Computed effects of substitutions in a 92-residue minibinder against a ferric uptake regulation protein

The target was the ferric uptake regulation protein from Methanomicrobia, possibly a single domain of it. Proteins of this family are typically metal-dependent regulators of transcription. The binder was a helical minibinder of 92 residues.

Target sequence: MSNLQDSDPLIIKALRGKGYKATPQRIAIGQFVLHNHAHPTAQRIYSEVKKVYPTVSLATIYKTVQILKEVGLIQEFNLEKDQARFDPNMEPHAHLVCLQCKSINDCTDPMISEIVDRMSNEVDFSAGEWNFNIFGICSNCRRKKSICD
Starting design: GFNIYEVIDKKIEKKFEKKLKKLVKKALKTGIPIKKALKKFKKYLIKHFKEESGVSDEEIKENSIDIARYARAFMALYMDKKGLDFKKEYNQ

Co-folded model of the target and the binder:
Amino acid sequence: MSNLQDSDPLIIKALRGKGYKATPQRIAIGQFVLHNHAHPTAQRIYSEVKKVYPTVSLATIYKTVQILKEVGLIQEFNLEKDQARFDPNMEPHAHLVCLQCKSINDCTDPMISEIVDRMSNEVDFSAGEWNFNIFGICSNCRRKKSICD
Amino acid sequence: GFNIYEVIDKKIEKKFEKKLKKLVKKALKTGIPIKKALKKFKKYLIKHFKEESGVSDEEIKENSIDIARYARAFMALYMDKKGLDFKKEYNQ
């Protein structure tokens, strides 16, 4: 039986608000994603939750994360075709993505949301969901290349 | 809106795994790229949703991104379980 004192009541509320039972599997999925700032894929979530709940299905992973996204607890973004990543950081930020090692680092700056607001207002556009991804080479990978790996 | 994942249960995923096993095995034996096997698997999923789950063409279109994501993740997990390197095979 899961320890509901350590669980996030927001997960339970979100599931029940969308007509789903707050099963231990679904709560575990939510706990993993909401406390994971490494931008996990659905495959990573599945692999980790399966260690505790071997009967969990991939469809259950997607159902749960979709509910959490719909209620605004997480967001998703893509760095590769058809491979969603999930992010509990709902504050405006950018993702710095290394093309070599595939590391993803959050970068916050108030200017990010200001730019979105300014650009949207200039054309009378009501901005909804957005993400800000910058692709490059991280300092660790640049040092390896500079040392002639 | 309609959530494609609501029509998928564990019994149906076992069916999907059986079909995927055939597609991956054929691709590896014949040298067909894993990307093409994934395309065939996606077509199989769409056929299943329409014929077995009663999902409309409009609902398929609305869920096309989710279906593609599910198909890719399902294949990656299956190949990993079988000791196959999905990333290596997919990027060939």

The structures were modelled, and every effect on binding was likewise a computed judgment, drawn from how a structure prediction model rated the interface; nothing was measured.

The site on the target combined several surfaces. One helix presented Gln43, Tyr46 and Lys50, and a second presented Leu58, Ala59, Tyr62, Lys63 and Gln66. The loop before the second helix contributed Thr55, Val56 and Ser57. To one side lay Glu76 and a polar loop running from Asn78 to Ala84, and Tyr20 stood at another edge. The starting design met this site with its N-terminal loop (residues 3 to 8), the start of its first helix and one face of its third helix. Each mutant below was compared with the current lead, the best design up to that point.

1. Tyr5→Phe was made in the binder's N-terminal loop. Tyr5 lay against Tyr62 and Lys63 of the target, and its backbone hydrogen-bonded to Lys63. Predicted binding was greatly improved, and the mutant became the current lead. Phe5 kept both side-chain neighbors and added Gln66, although the backbone hydrogen bond was no longer seen. The tyrosine hydroxyl had no recorded partner, so removing it probably spared the cost of burying a polar group.

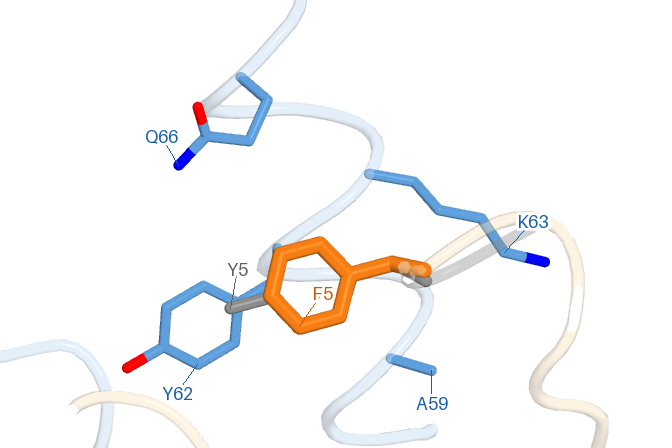
Close-up of Tyr5→Phe, with the old side chain in gray, the new one in orange and target residues Ala59, Tyr62, Lys63 and Gln66 in blue. Here and below, any dashes link polar atoms that lie close in one sampled model; some don't hold up in repeat predictions, and the text doesn't count them.

2. Ala73→Ser fell on the third helix, where Ala73 rested on the target's Gln43 and Leu58. The substitution was predicted to strengthen binding, and Ser73 was carried forward in the current lead. The serine kept those contacts, also touched Tyr62, and formed hydrogen bonds to Gln43 and Tyr62. A small hydroxyl probably suited this spot because it found polar partners without demanding much more room.

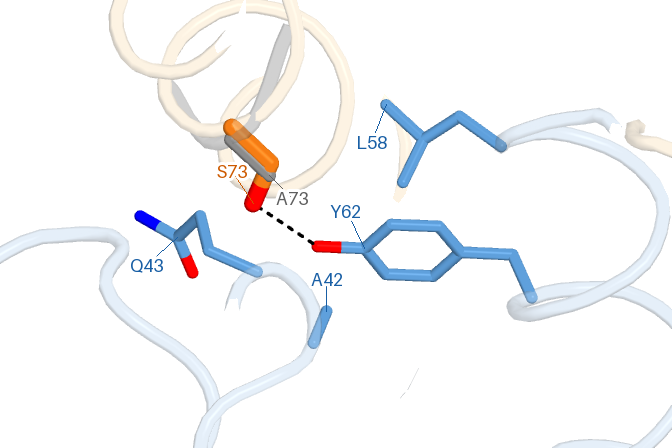
Close-up of Ala73→Ser beside target residues Ala42, Gln43, Leu58 and Tyr62.

3. Phe5→Trp/Ile8→Lys changed two positions in the N-terminal loop. Phe5 touched Tyr62, Lys63 and Gln66 of the target, while Ile8 sat on Ala59. Computed binding went down sharply, and the current lead stood. The model placed neither new side chain reliably, so no replacement contacts could be described. Lysine may have put a charge where an apolar side chain had met Ala59, but the pair could not be separated, and tryptophan's share remained unknown.

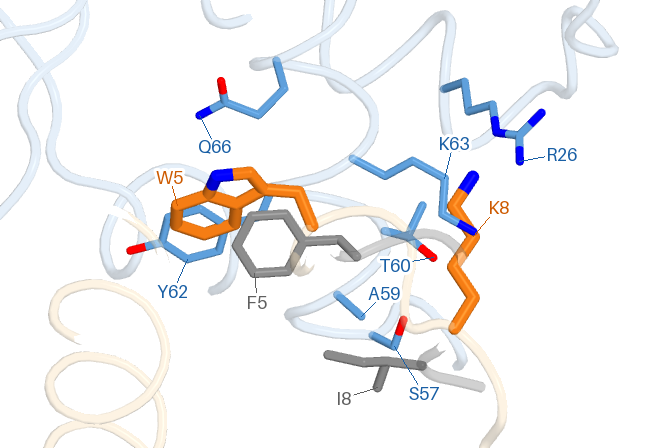
Close-up of Phe5→Trp/Ile8→Lys, laid onto the pose of the earlier design, near target residues Ala59, Tyr62, Lys63 and Gln66.

4. Arg69→His was made on the third helix. Arg69 formed a salt bridge with the target's Glu76 and a hydrogen bond to Asn78, touched Tyr62, Glu76, Asp82 and Ala84, and hydrogen-bonded to Tyr62 through its backbone. Predicted binding was essentially unchanged, and the arginine was retained. His69 lost the salt bridge and the contact with Glu76 but kept the other interactions. The remaining polar contact with Asn78 may have compensated for the lost charge pairing.

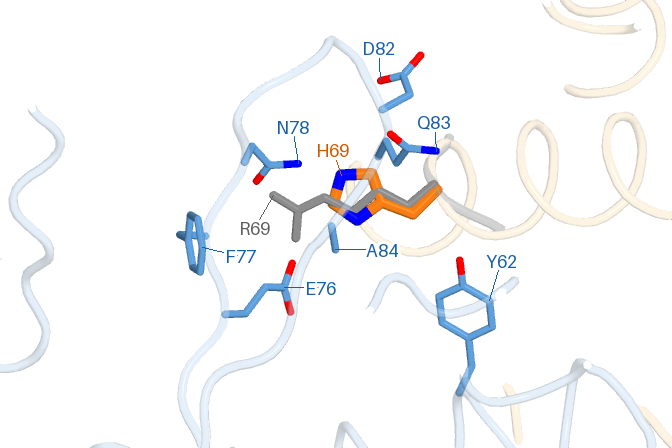
Close-up of Arg69→His with target residues Tyr62, Glu76, Asn78, Asp82 and Ala84.

5. Asn3→Tyr/Tyr70→Arg paired a loop position with one on the third helix. Asn3 made only marginal contact with the target's Lys63, Gln66 and Ile67, whereas Tyr70 lay against Leu58, Ala59 and Tyr62. The double mutant was predicted to impair binding severely, so it was set aside. Neither new residue had a dependable modelled position. Arginine would have brought charge to a largely apolar and aromatic patch, a plausible cause, though the effect of Tyr3 was not isolated.

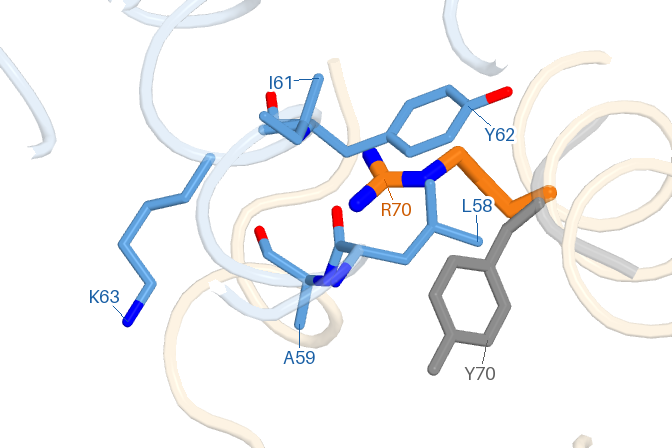
Close-up of Tyr70→Arg, laid onto the pose of the earlier design, by target residues Leu58, Ala59, Tyr62 and Lys63.

6. Glu13→Trp altered the first helix. The side chain of Glu13 hydrogen-bonded to the backbone of the target's Ala59 and also rested on that residue. Predicted binding was reduced by a wide margin, and Glu13 stayed in the current lead. The tryptophan could not be placed with confidence. A bulky aromatic ring could not reproduce the carboxylate's interaction with the backbone, which probably contributed to the loss.

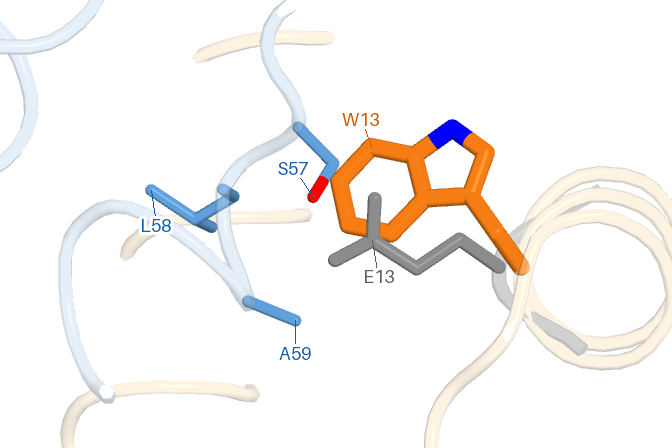
Close-up of Glu13→Trp, laid onto the pose of the earlier design, facing target residues Ser57, Leu58 and Ala59.

7. Glu13→Arg/Leu77→Arg placed positive charges on the first and third helices. Glu13 made the Ala59 contacts just described, and Leu77 packed among Gln43, Tyr46 and Leu58 of the target. Computed binding again went down steeply, leaving the current lead in place. No trustworthy contacts emerged for either arginine. Charge at the apolar Leu77 position was one likely problem, but this mutant alone could not divide the loss between the two substitutions.

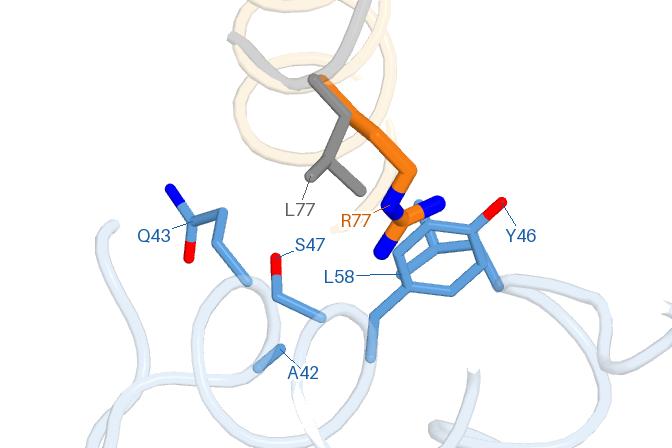
Close-up of Leu77→Arg from the double mutant, laid onto the pose of the earlier design, near target residues Gln43, Tyr46, Ser47 and Leu58.

8. Phe5→Ile returned to the N-terminal loop, where Phe5 touched Tyr62, Lys63 and Gln66 of the target. The substitution was predicted to weaken binding strongly, and phenylalanine was kept. Ile5 met Ala59 and Lys63 but no longer Tyr62 or Gln66, even though the neighboring Asn3 gained a hydrogen bond to Gln66. The likely reason was the loss of the aromatic ring beside Tyr62, since isoleucine was still hydrophobic.

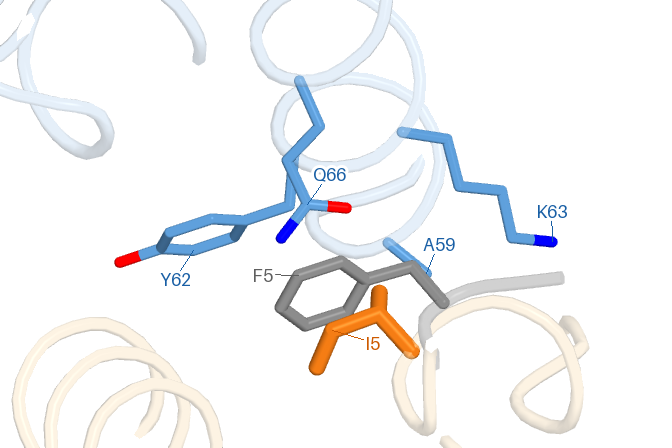
Close-up of Phe5→Ile with target residues Ala59, Tyr62, Lys63 and Gln66.

9. Arg69→Leu tested the third-helix position where arginine joined Glu76 by a salt bridge and Asn78 by a hydrogen bond, alongside its contacts with Tyr62, Asp82 and Ala84. Predicted binding was much reduced, and the current lead did not change. Leu69 kept the backbone hydrogen bond to Tyr62 and touched Tyr62, Asp82, Gln83 and Ala84, but both polar side-chain interactions were gone. Because histidine had kept the Asn78 hydrogen bond without a computed penalty, that bond may have mattered more than the salt bridge.

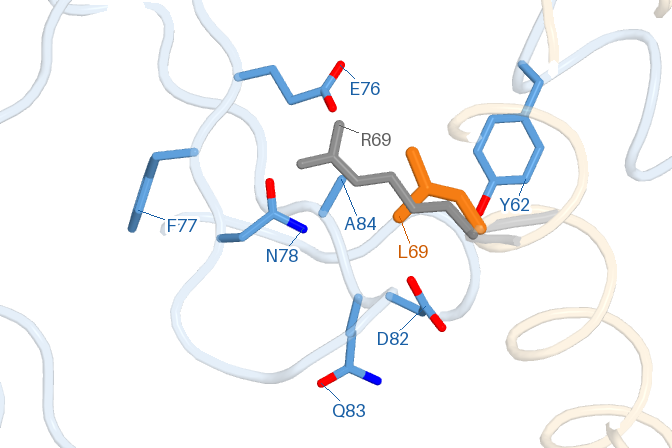
Close-up of Arg69→Leu among target residues Tyr62, Glu76, Asn78, Asp82, Gln83 and Ala84.

10. Leu77→Arg was made alone on the third helix, at the leucine in contact with the target's Gln43, Tyr46 and Leu58. Computed binding went down by a large amount, so Leu77 was retained. The model offered no secure position for the arginine. This single mutant showed that the substitution was damaging by itself in the predictions, probably because a long charged side chain replaced a compact apolar one.

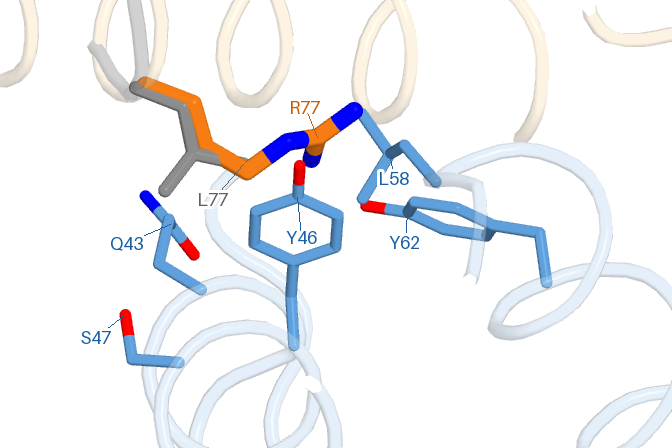
Close-up of Leu77→Arg as a single substitution, laid onto the pose of the earlier design, with target residues Gln43, Tyr46, Leu58 and Tyr62.

11. Glu6→Leu/Ala76→Asn combined a loop position with one on the third helix. Glu6 hydrogen-bonded to the target's Tyr20, formed a salt bridge with Lys63 and touched both; Ala76 had only slight contact with Gln43. Predicted binding was about the same, and the double mutant was not adopted. Leu6 still touched Tyr20 but lost its polar links, Asn76 remained marginal, and Ser73 lost its hydrogen bond to Gln43. The contacts did not explain why these losses carried no net penalty.

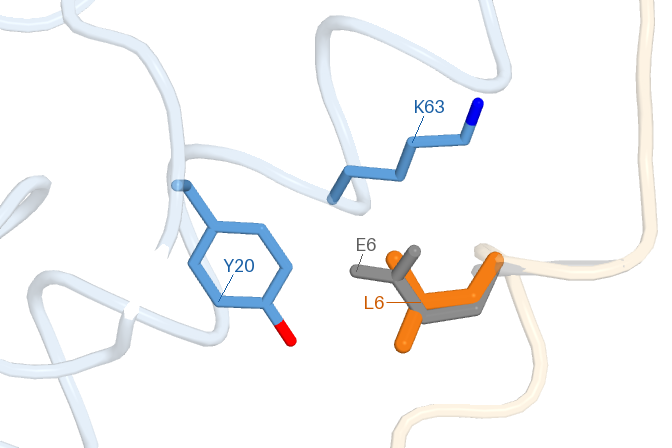
Close-up of Glu6→Leu near target residues Tyr20 and Lys63.

12. Asn3→Ser/Glu6→Asp affected two loop positions. Asn3 had marginal contact with Lys63, Gln66 and Ile67 of the target, while Glu6 held Tyr20 by a hydrogen bond and Lys63 by a salt bridge. Predicted binding was improved, and both substitutions entered the current lead. Ser3 touched Lys63 and hydrogen-bonded to Gln66, and Asp6 preserved all of the glutamate's contacts. Phe5 now touched Ala59 instead of Gln66. The new polar contact at position 3 may have helped, but the two effects were not separated.

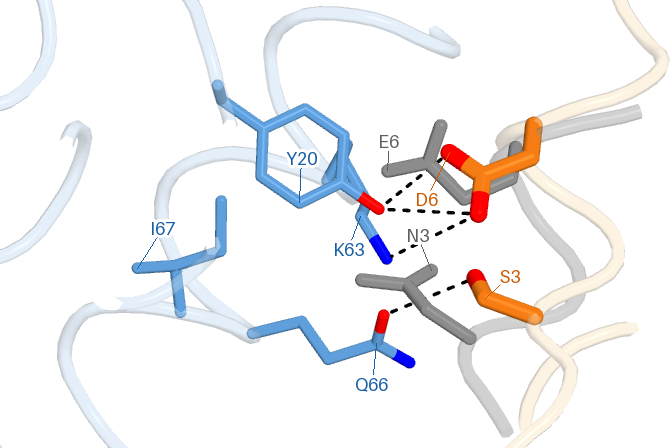
Close-up of Asn3→Ser/Glu6→Asp with target residues Tyr20, Lys63, Gln66 and Ile67.

13. Glu13→Arg/Leu77→Ile again joined the first and third helices. In the current lead, Glu13 touched Ser57 and Leu58 and hydrogen-bonded to the backbone of Leu58 and Ala59; Leu77 touched Gln43, Tyr46 and Leu58. The pair was predicted to weaken binding severely, and neither substitution was kept. Both new side chains lacked a reliable placement. Reversing the charge at Glu13 was the more drastic change and a likely contributor, but the isoleucine was never tested alone.

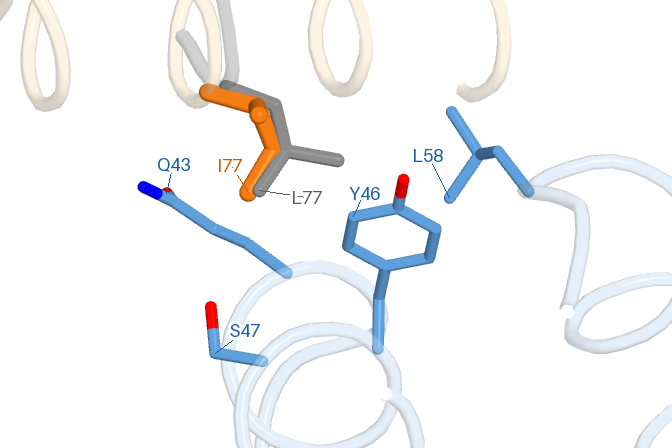
Close-up of Leu77→Ile, laid onto the pose of the earlier design, by target residues Gln43, Tyr46, Ser47 and Leu58.

14. Ser3→Gln/Lys10→Tyr changed the loop and the beginning of the first helix. Ser3 touched Lys63 and hydrogen-bonded to Gln66, while Lys10 hydrogen-bonded to the backbone of Val56, touched Ser57 and lay near the like-charged Lys50 of the target. Computed binding went down, and the current lead was kept. Gln3 reproduced the serine's contacts, but Tyr10 touched only Thr55. Loss of the polar link to the target's loop backbone may have contributed, though the pair was not separated.

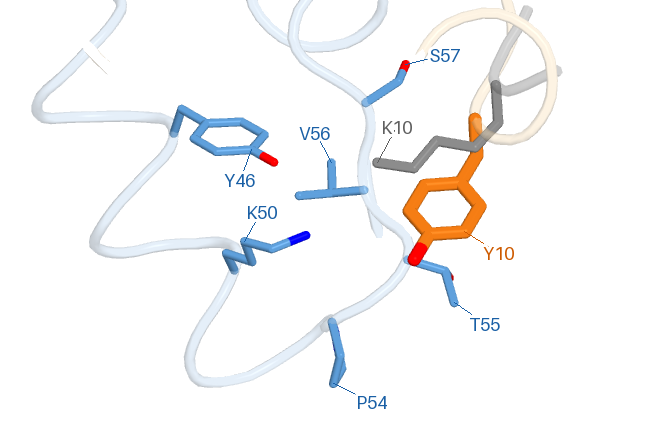
Close-up of Lys10→Tyr with target residues Lys50, Thr55, Val56 and Ser57.

15. Ser53→Leu/Phe74→Leu involved the second and third helices. Ser53 had no steady contact with the target, and Phe74 rested on Leu58. Predicted binding was practically unchanged, so the original residues stayed. Leu53 still had no steady partner, and Leu74 continued to touch Leu58. The preserved hydrophobic contact probably accounted for the tolerance at position 74, although Ser3 lost its contact with Lys63.

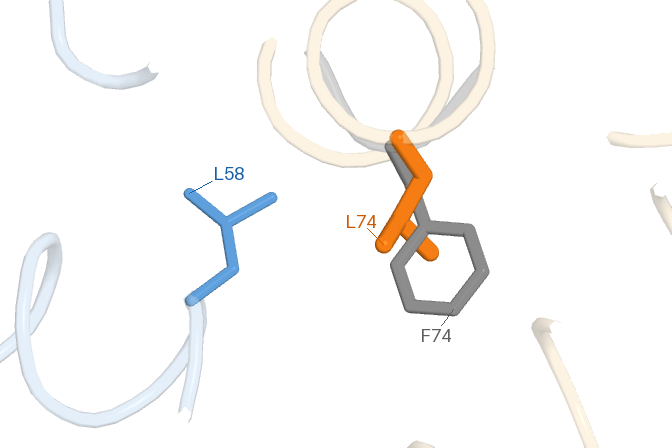
Close-up of Phe74→Leu beside target residue Leu58.

16. Lys87→Val lay on the fourth helix, where the lysine had no steady contact with the target. The substitution left predicted binding unaltered to any meaningful degree, and lysine was retained. Val87 made no steady contact either. Its position outside the interface was the simplest explanation.

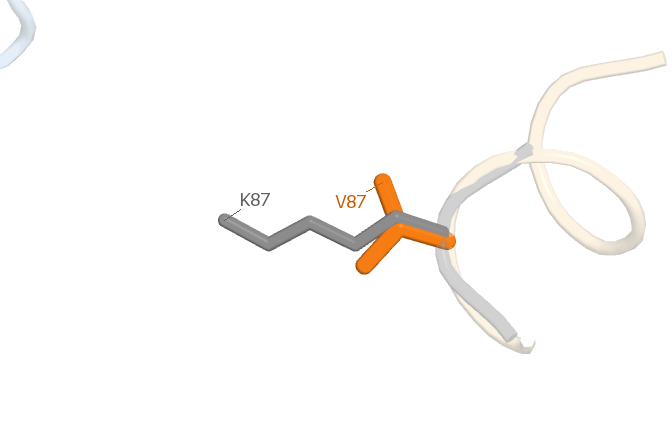
Close-up of Lys87→Val, with no target residue near enough to be drawn.

17. Lys10→Asn revisited the start of the first helix, where lysine hydrogen-bonded to the backbone of Val56, touched Ser57 and sat near Lys50 of the target. Predicted binding was level with that of the current lead, which therefore remained in place. Asn10 instead hydrogen-bonded to the backbone of Thr55. A shorter polar side chain could apparently replace one link to this loop with another.

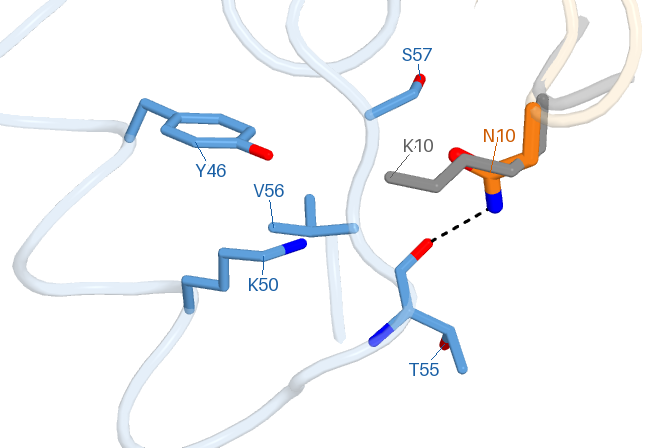
Close-up of Lys10→Asn with target residues Lys50, Thr55, Val56 and Ser57.

The best design overall was the mutant carrying Asn3→Ser, Tyr5→Phe, Glu6→Asp and Ala73→Ser relative to the start. Its predicted binding was greatly improved over that of the starting design.

Final design: GFSIFDVIDKKIEKKFEKKLKKLVKKALKTGIPIKKALKKFKKYLIKHFKEESGVSDEEIKENSIDIARYARSFMALYMDKKGLDFKKEYNQ

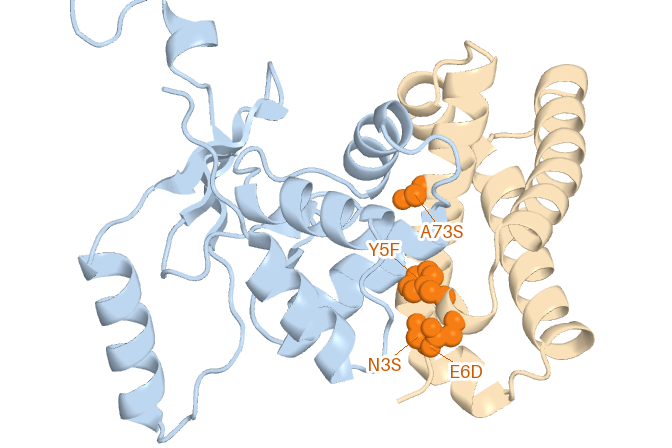
The whole final complex, with the target in pale blue, the binder in pale orange and the side chains that differ from the start as orange spheres.

Taken together, the predictions favored a binder that covered the target's Leu58, Ala59 and Tyr62 with apolar and aromatic side chains and served the surrounding edges with polar ones. At position 5, phenylalanine was preferred to both tyrosine and isoleucine. Leucine at position 77 was not to be replaced by arginine, while isoleucine there remained unresolved. Tyr70 and Ile8 also covered this patch, and the paired mutants cautioned, without proof, against charge at either. Position 74 appeared to need only a hydrophobic side chain.

Around that patch, a small hydroxyl at position 73 suited Gln43 and Tyr62. Glu13 was best left in place to reach the backbone at Leu58 and Ala59: tryptophan was unfavorable alone, and arginine was unfavorable in both pairs. Position 69 called for a side chain able to hydrogen-bond to Asn78; arginine and histidine served, but leucine did not. Position 10 accepted lysine or asparagine near the Thr55 to Ser57 loop, with doubt over tyrosine. Serine at position 3 and aspartate at position 6 were favored as a pair, although leucine at position 6 had also been tolerated alongside Ala76→Asn. Changes at positions 53 and 87, away from the target, offered no predicted gain.